Scientist: The target is a response regulator transcription factor from Chloroflexota, and the sequence may be one domain of it.
Target: MRGGDVTQVSGKEYERGIVAGQKHVLVIDDDPDFLDYVTIVLSANDYRVRTARSAGEGLEMMRQDLPDLVMLDVMISYALDGWDVSRQMQSDSRLRDIPVLIVSAIVSREDDDLLASDKGGRVDAFMSKPLEPSALLSCVAGLIRTS
Starting design, a nanobody, numbered sequentially along its chain: QVQLVESGGGPVEAGGSLRLSCAASGRTFDIQVMAWFRQAPGKEREFLSVLNWFNGRASIADSVKGRFTMSRDPAKITVYLQMNGLKPEDTAVYYCAASREFTGLGRTDPSDYGDWGQGTQVTVSS

Co-folded model of the target and the binder:
């Protein structure tokens, strides 16, 4: 088993599924159609994409493998929201420098969503659903470049 | 639908300082970045600075780096351009601009901005 299963090229350029220089986006949203859409768009543009359907799953995944960007839906579930994920990222020294793109079907920043960044959550950009592919790609690239 | 109003311009002696303000009103929740440009007579609009509205990070054009800084006040929905060490060649109309798209802080072309103020005149005498 070991010899056949662990045949590898040089370890410095390879961990499973990671291309040298490839940027990693973690998307946290409970809508599977949205997750599929974003995965298709970003993967086609040379991003590695991981997805989570809950705040808890997303936090665990980012602690295991640090993303270059986190996309958060503010309405993940009635029990936890994207603002709580952002607050937990801000309080963790390993995660607080990771840029956060907030996405929402809600179009107003006058709600509590905008004020959460003043209460310890990080927001680096905000986009309304539905996301146009070119706008999404431009925003993601811009956030990763400036972080 | 977003209205931008610049203020704080006026005459100033060389070596002096001014702080320009740009207040935003209307449908401001769409704003992702805000920027300062200037236009001297007979010249094209020159990029000066851009700021990420959400995190307050700014980029400053090399031509004014060290003399100009950009900042924001989220509560007043306002951005500022602090201008120190002013020179006669800084004489221009100064414009505030906003974009609903974030693609980084390298947006230096006026065509990247969809909302503009009417401008405020800065005149630096020697």
């Amino acid at each position: 088993m070991r010899g056949g299963d662990v045949t590898q090229v040089s370890g410095k350029e390879y961990e499973r599924g990671i291309v040298a220089g490839q940027k990693h986006v973690l998307v946290i949203d409970d809508d599977p159609d949205f997750l599929d859409y974003v995965t298709i768009v970003l993967s086609a543009n040379d991003y590695r994409v991981r997805t989570a359907r809950s705040a808890g799953e997303g936090l665990e995944m980012m602690r295991q493998d640090l993303p270059d960007l986190v996309m958060l839906d503010v309405m993940i579930s009635y029990a936890l929201d994207g603002w709580d994920v952002s607050r937990q990222m801000q309080s963790d020294s390993r995660l607080r420098d990771i840029p956060v793109l907030i996405v929402s079907a809600i179009v107003s920043r006058e709600d509590d969503d905008l004020l959460a960044s003043d209460k310890g959550g990080r927001v680096d950009a905000f986009m309304s659903k539905p996301l146009e592919p070119s706008a999404l790609l431009s925003c993601v690239a811009g956030l990763i470049r400036t972080s | 639908q977003v209205q931008l109003v610049e203020s704080g311009g006026g005459p100033v002696e060389a070596g002096g300082s001014l702080r320009l303000s740009c207040a935003a009103s209307g449908r401001t929740f769409d704003i992702q970045v805000m920027a300062w440009f200037r236009q001297a007579p007979g010249k094209e609009r020159e990029f000066l600075s851009v700021l990420n509205w959400f995190n307050g990070r700014a980029s400053i054009a090399d031509s004014v780096k060290g003399r100009f800084t950009m900042s924001r006040d989220p509560a007043k929905i306002t951005v500022y351009l602090q201008m120190n060490g002013l020179k006669p060649e800084d004489t221009a109309v100064y414009y505030c601009a906003a974009s609903r798209e974030f693609t980084g802080l390298g947006r230096t072309d006026p065509s990247d901005y969809g909302d503009w103020g009417q401008g405020t005149q800065v005149t630096v005498s020697s």
The structures here are computed, and so is the direction of every binding change; no measurement has confirmed either. First substitution: Asp30 to Gly, in CDR1 of the binder. How would you summarise its consequence for binding?

Colleague: Enhanced binding is predicted, by a plain margin, so Gly30 is carried forward and this mutant becomes the incumbent. The contacts explain it only in part. Asp30 has no steady contact with the target, and neither does Gly30. The one recorded gain is elsewhere: the binder's Phe54, in CDR2, now also packs against Leu115, on a target helix. Losing a charged side chain that has no partner may cost little, but that is an inference.

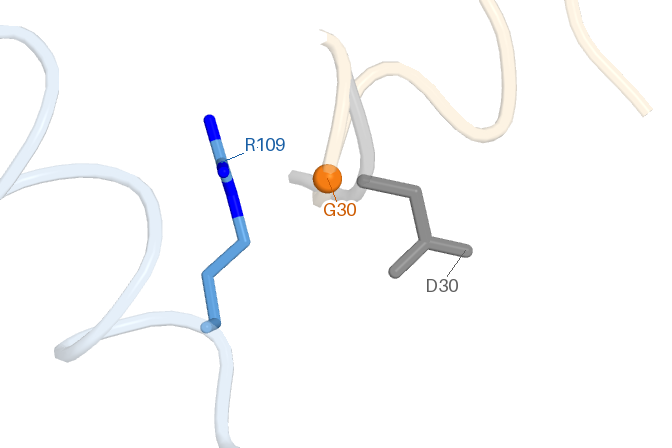
Asp30 to Gly, with the old side chain in gray, the new residue in orange and the target's Arg109 in blue. Each close-up shows one of several predicted models, with close polar atoms joined by dashes; the text follows the consensus of the predictions, so the two can differ.

Scientist: Next is Phe102 to Ser, in CDR3. Does this mutant show enhanced affinity over the incumbent?

Colleague: No, the predicted affinity is greatly diminished, and Phe102 stays. In the incumbent, Phe102 lies against Gly142 and Leu143, on a helix near the end of the target chain. For Ser102 the model offers no placement reliable enough to read contacts from. A likely reason is that serine is small and polar, so it can't replace the greasy surface of a phenylalanine ring.

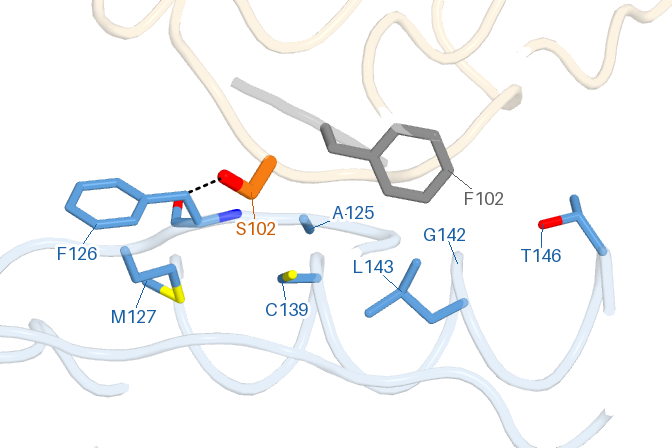
Phe102 to Ser, drawn with the target's Ala125, Phe126, Met127, Cys139, Gly142, Leu143 and Thr146.

Scientist: Back in CDR1, Gln32 to Asn. Does it bring about stronger binding than the incumbent's?

Colleague: Yes, much stronger binding is predicted, and Asn32 joins Gly30 in the new incumbent. The side chain of Gln32 hydrogen-bonds to the backbone of the target's Phe126, on a strand, and the side chain of Asn32 does the same. What changes is nearby: the binder's Phe102 now also packs on Ala125. Asparagine carries the same amide group on a shorter arm, which perhaps lets the neighbouring loops settle closer.

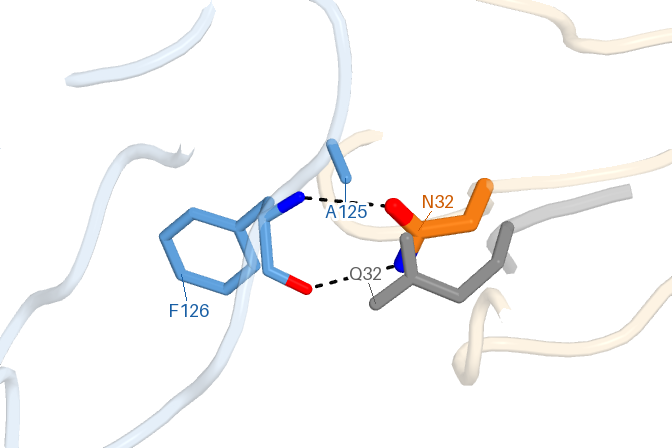
Gln32 to Asn, drawn with the target's Ala125 and Phe126.

Scientist: Now a double mutant: Arg57 to Leu in CDR2, with Phe102 to Gln in CDR3. What is the consequence for binding?

Colleague: Greatly reduced binding, by prediction, so neither substitution is kept. The side chain of Arg57 hydrogen-bonds to the backbone of the target's Thr146, and Leu57 has only slight contact there. Phe102 packs on Ala125, Gly142 and Leu143, while Gln102 holds nothing steadily. The whole binder also shifts. Its Thr103 moves from Ser138 to Cys139 and loses the hydrogen bond its backbone made to Arg145. Both new side chains give up an interaction, and this mutant can't tell us which loss matters more.

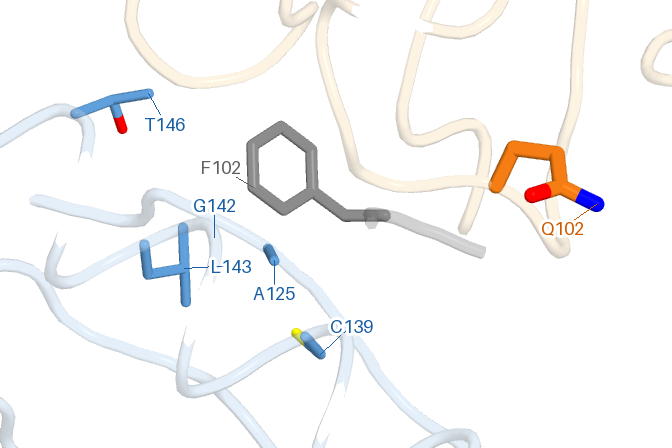
The Phe102 to Gln part of the double mutant, drawn with the target's Ala125, Cys139, Gly142, Leu143 and Thr146.

Scientist: Asn55 to Gly, in CDR2. Does this mutant show enhanced affinity over the incumbent?

Colleague: No, its computed affinity is far lower, and Asn55 remains. The side chain of Asn55 hydrogen-bonds to the target's Asp124, in a loop. Glycine has no side chain to do that. Gly55 instead makes a backbone-to-backbone hydrogen bond with Val123, which evidently doesn't compensate in the prediction. The missing side-chain bond is the probable reason.

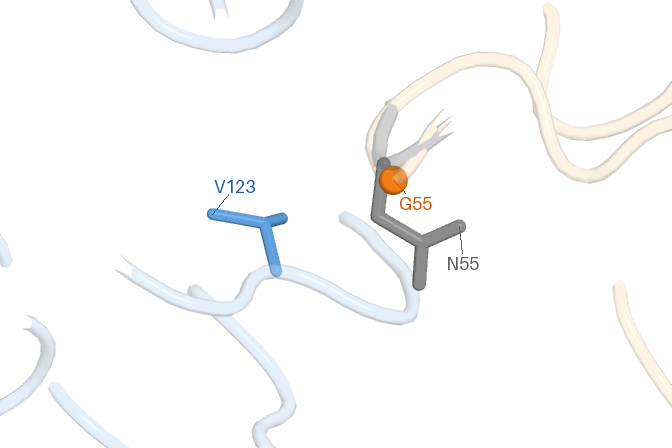
Asn55 to Gly, with the old binder laid onto the new pose and the target's Val123 drawn.

Scientist: Another pair: Asn32 back to Gln in CDR1, with Thr103 to Phe in CDR3. Does it bring about stronger binding than the incumbent's?

Colleague: No, binding is expected to weaken severely, and the incumbent stands. Gln32 keeps the hydrogen bond to the backbone of Phe126 and also packs on that residue. At the other site, Thr103 packs on Ser138 and its backbone bonds to Arg145. Phe103 only grazes Ser138, Gly142 and Arg145. The larger ring may simply fit poorly there, but with two substitutions together the blame can't be assigned.

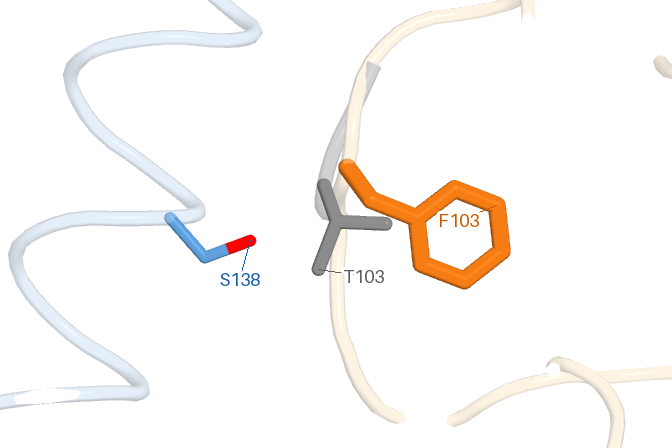
The Thr103 to Phe part of the double mutant, drawn with the target's Ser138.

Scientist: Thr103 to Ala now, together with Arg107 to Gln, both in CDR3. What happens to binding?

Colleague: Enhanced binding is predicted, by a plain margin. Ala103 and Gln107 are both carried forward, alongside Gly30 and Asn32. The contacts don't explain the gain. Ala103 gives up the packing on Ser138 and the backbone bond to Arg145, keeping only light touches on Ser138, Gly142 and Arg145. Position 107 has no steady target contact before or after. The two arrive together, so neither can claim the credit.

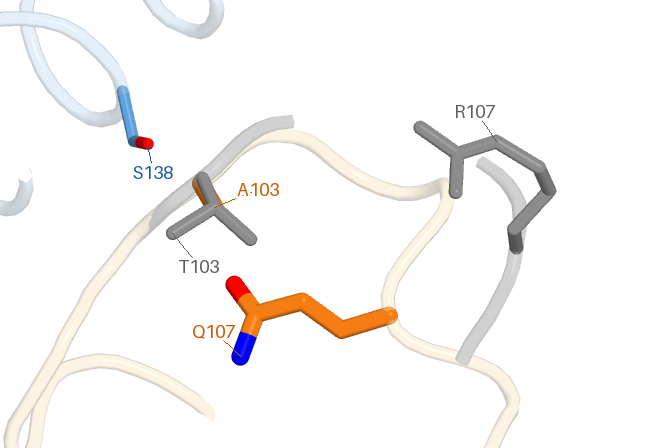
Thr103 to Ala with Arg107 to Gln, drawn with the target's Ser138.

Scientist: On that incumbent, Asn32 to Gln alone. Does the mutant show enhanced affinity?

Colleague: No, the predicted affinity is much diminished, so Asn32 stays. This isolates the substitution. Gln32 still bonds to the backbone of Phe126 and packs on that residue, so the local contacts look intact. The losses are around it: the binder's Phe29 no longer packs on Leu115, and its Phe102 no longer packs on Cys139. The longer side chain probably crowds its neighbours, which also fits the gain when Gln32 became Asn.

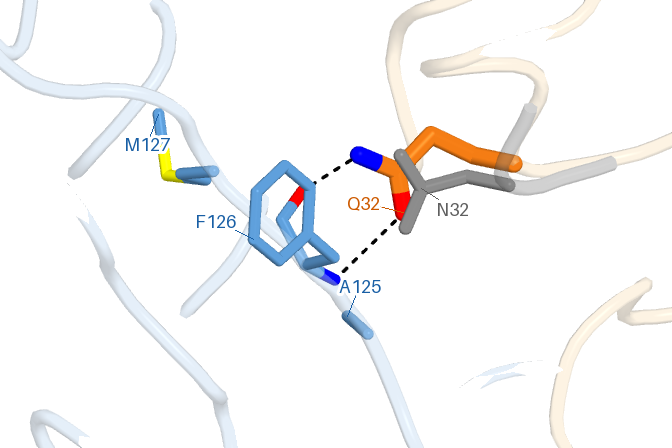
Asn32 to Gln, drawn with the target's Ala125, Phe126 and Met127.

Scientist: A CDR3 pair: Phe102 to Asn and Gly104 to Arg. Does it bring about stronger binding than the incumbent's?

Colleague: No, far weaker binding is predicted, and both substitutions are dropped. Phe102 packs on Ala125, Cys139, Gly142 and Leu143. Asn102 instead packs on Met127 and hydrogen-bonds to the backbone of Ser128. Gly104 has only a light touch on Gly142, whereas Arg104 packs on Ser138. The binder shifts, and other new contacts form: Asn32 with Ala125, Glu101 with Ser128, and Leu105 with Leu143. So this mutant isn't short of contacts; perhaps the polar ones repay less than the buried ring did. The separate effects remain unknown.

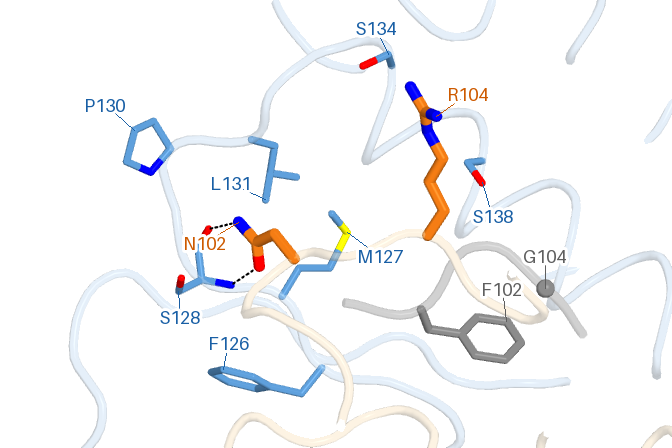
Phe102 to Asn with Gly104 to Arg, the old binder laid onto the new pose, drawn with the target's Phe126, Met127, Ser128, Pro130, Leu131, Ser134 and Ser138.

Scientist: Asn55 to Val, in CDR2. What is the consequence for binding?

Colleague: Reduced binding, plainly so in the prediction, and Asn55 is retained. Val55 still packs on Asp124, but the hydrogen bond Asn55 made to that residue is gone. Valine's side chain is purely hydrocarbon, so it offers an acidic partner nothing to bond with. That is the likely cause.

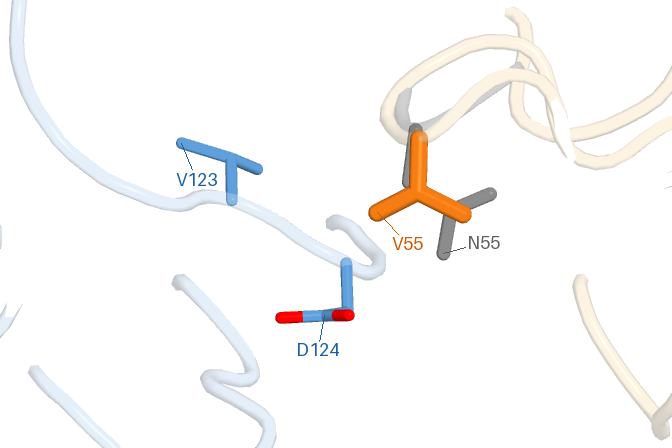
Asn55 to Val, drawn with the target's Val123 and Asp124.

Scientist: Asn32 to Gln again, this time with Ala103 to Tyr in CDR3. Does this mutant show enhanced affinity over the incumbent?

Colleague: No, its affinity is predicted to be far lower, and nothing is carried forward. The model places neither new residue reliably, so there are no contacts to interpret. Gln32 alone already has a large predicted cost in this same background, so the result says little about Tyr103.

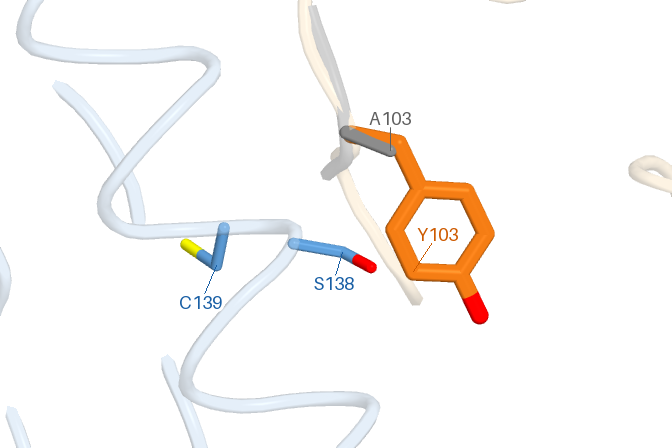
The Ala103 to Tyr part of the double mutant, drawn with the target's Ser138 and Cys139.

Scientist: Asn55 to Lys. Does it bring about stronger binding than the incumbent's?

Colleague: No, binding is predicted to weaken greatly, and Asn55 stays. One might hope for a lysine to pair with the acidic Asp124, but Lys55 only packs on it, and the hydrogen bond is lost. Lys55 also puts a positive charge close to the target's Arg122, which probably adds repulsion. Ala103 gains packing on Ser138, without rescuing the prediction.

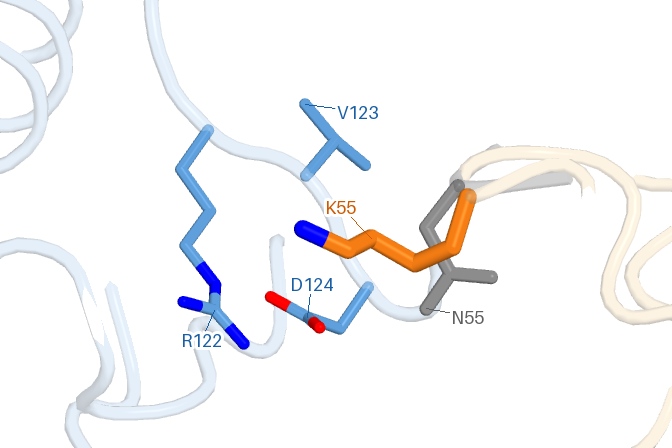
Asn55 to Lys, drawn with the target's Arg122, Val123 and Asp124.

Scientist: Phe102 to Leu, a swap that stays hydrophobic. What does it do to binding?

Colleague: It greatly reduces predicted binding, so Phe102 is kept. Phe102 packs on Ala125, Cys139, Gly142 and Leu143; Leu102 has just a faint contact with Ser138. Leucine is greasy but lacks the broad, flat ring, so hydrophobic character alone seems not to be enough here.

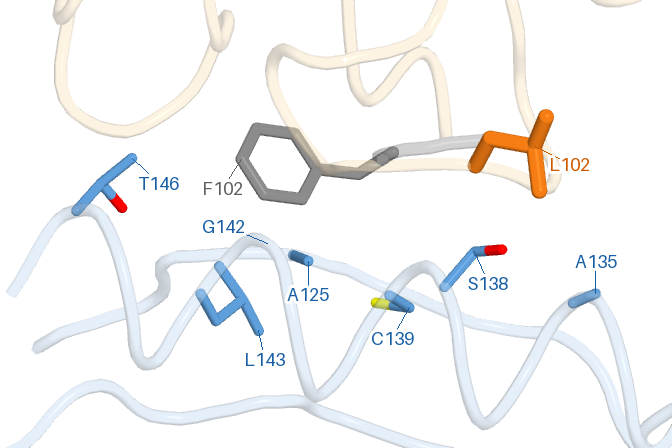
Phe102 to Leu, drawn with the target's Ala125, Ala135, Ser138, Cys139, Gly142, Leu143 and Thr146.

Scientist: Phe29 to Tyr, in CDR1. Does this mutant show enhanced affinity?

Colleague: No, the predicted affinity is comparable, and the incumbent keeps Phe29. Phe29 packs on Val107, Asp112, Leu115 and Phe126. Tyr29 keeps Val107 and Asp112, adds Asp111, and leaves Leu115 and Phe126. Tyrosine is a ring with a polar hydroxyl, so its move towards acidic residues is plausible, and the exchange seems to balance out.

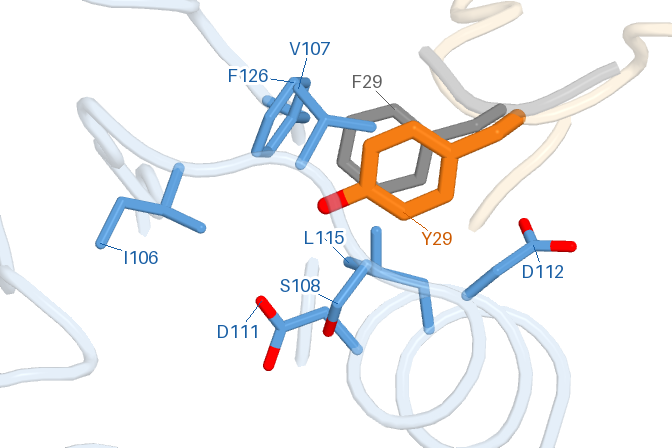
Phe29 to Tyr, drawn with the target's Ile106, Val107, Ser108, Asp111, Asp112, Leu115 and Phe126.

Scientist: Phe54 to Ile, in CDR2. Does it bring about stronger binding than the incumbent's?

Colleague: No, plainly weaker binding is predicted, and Phe54 stays. Phe54 packs on Leu115, Val123, Asp124, Ala125 and Phe126. Ile54 keeps the middle three but loses Leu115 and Phe126. Isoleucine is smaller and has no ring, so it probably can't span the same patch.

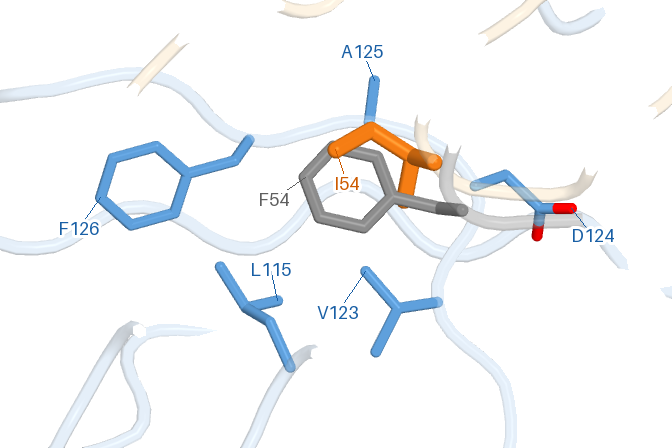
Phe54 to Ile, drawn with the target's Leu115, Val123, Asp124, Ala125 and Phe126.

Scientist: And Phe102 to Tyr. What is the consequence for binding?

Colleague: Essentially unaltered binding, by prediction, so the incumbent keeps Phe102. Tyr102 packs on the same four residues: Ala125, Cys139, Gly142 and Leu143. The ring is preserved, and the added hydroxyl appears to make no difference.

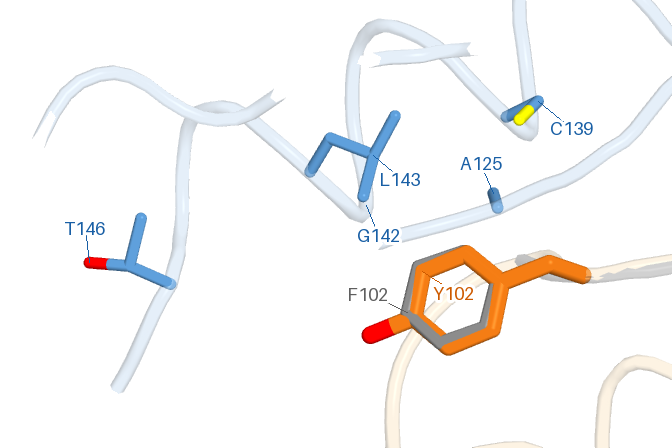
Phe102 to Tyr, drawn with the target's Ala125, Cys139, Gly142, Leu143 and Thr146.

Scientist: Which design is best overall, then?

Colleague: The one carrying Asp30 to Gly, Gln32 to Asn, Thr103 to Ala and Arg107 to Gln. It is predicted to bind far more strongly than the starting design.
Best design: QVQLVESGGGPVEAGGSLRLSCAASGRTFGINVMAWFRQAPGKEREFLSVLNWFNGRASIADSVKGRFTMSRDPAKITVYLQMNGLKPEDTAVYYCAASREFAGLGQTDPSDYGDWGQGTQVTVSS

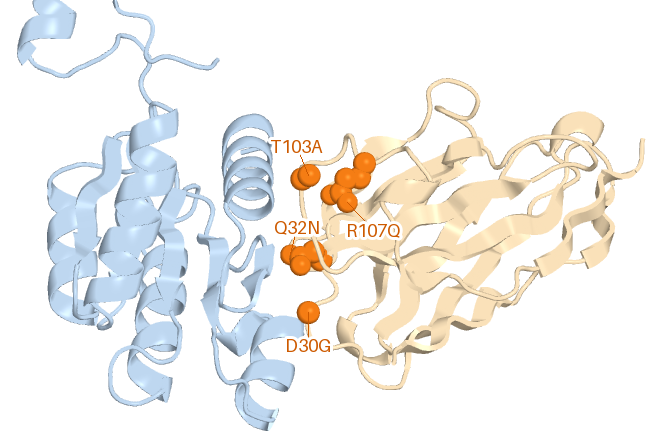
The whole complex, with the target in pale blue, the binder in pale orange and the side chains that differ from the start as orange spheres.

Scientist: So what does this target want from a binder?

Colleague: The predictions favor aromatic rings at three binder positions. At 102, Phe and Tyr serve equally well against Ala125 and the helix residues Cys139, Gly142 and Leu143; Ser and Leu each fail badly alone, and Gln and Asn appear only in failing pairs. At 54, Phe is preferred over Ile. At 29, Phe and Tyr are interchangeable, and nothing else was tried.

Two positions call for asparagine. At 55, its side-chain bond to Asp124 seems hard to replace: Gly, Val and Lys all lose it and all do worse, with Lys also sitting near Arg122. At 32, Asn is favored over the longer Gln, although both bond to the backbone of Phe126.

Other positions carry more doubt. Gly is favored over Asp at 30, without a clear contact to explain it. Ala at 103 came in with Gln at 107, so their shares are unknown, and the bulky Phe and Tyr at 103 were tried only beside Gln32. Arg57 bonds to the backbone of Thr146 despite lying near Arg122, but its loss was tested only together with that of Phe102. Asn52 bonds to the backbone of Asp124 and was never varied.

What the predictions advise against is trimming the rings at 54 and 102, giving up the side-chain bond at 55, adding positive charge near Arg122, and lengthening the side chain at 32. They also suggest that counting contacts isn't enough: some mutants gain new ones and are still expected to bind much less well.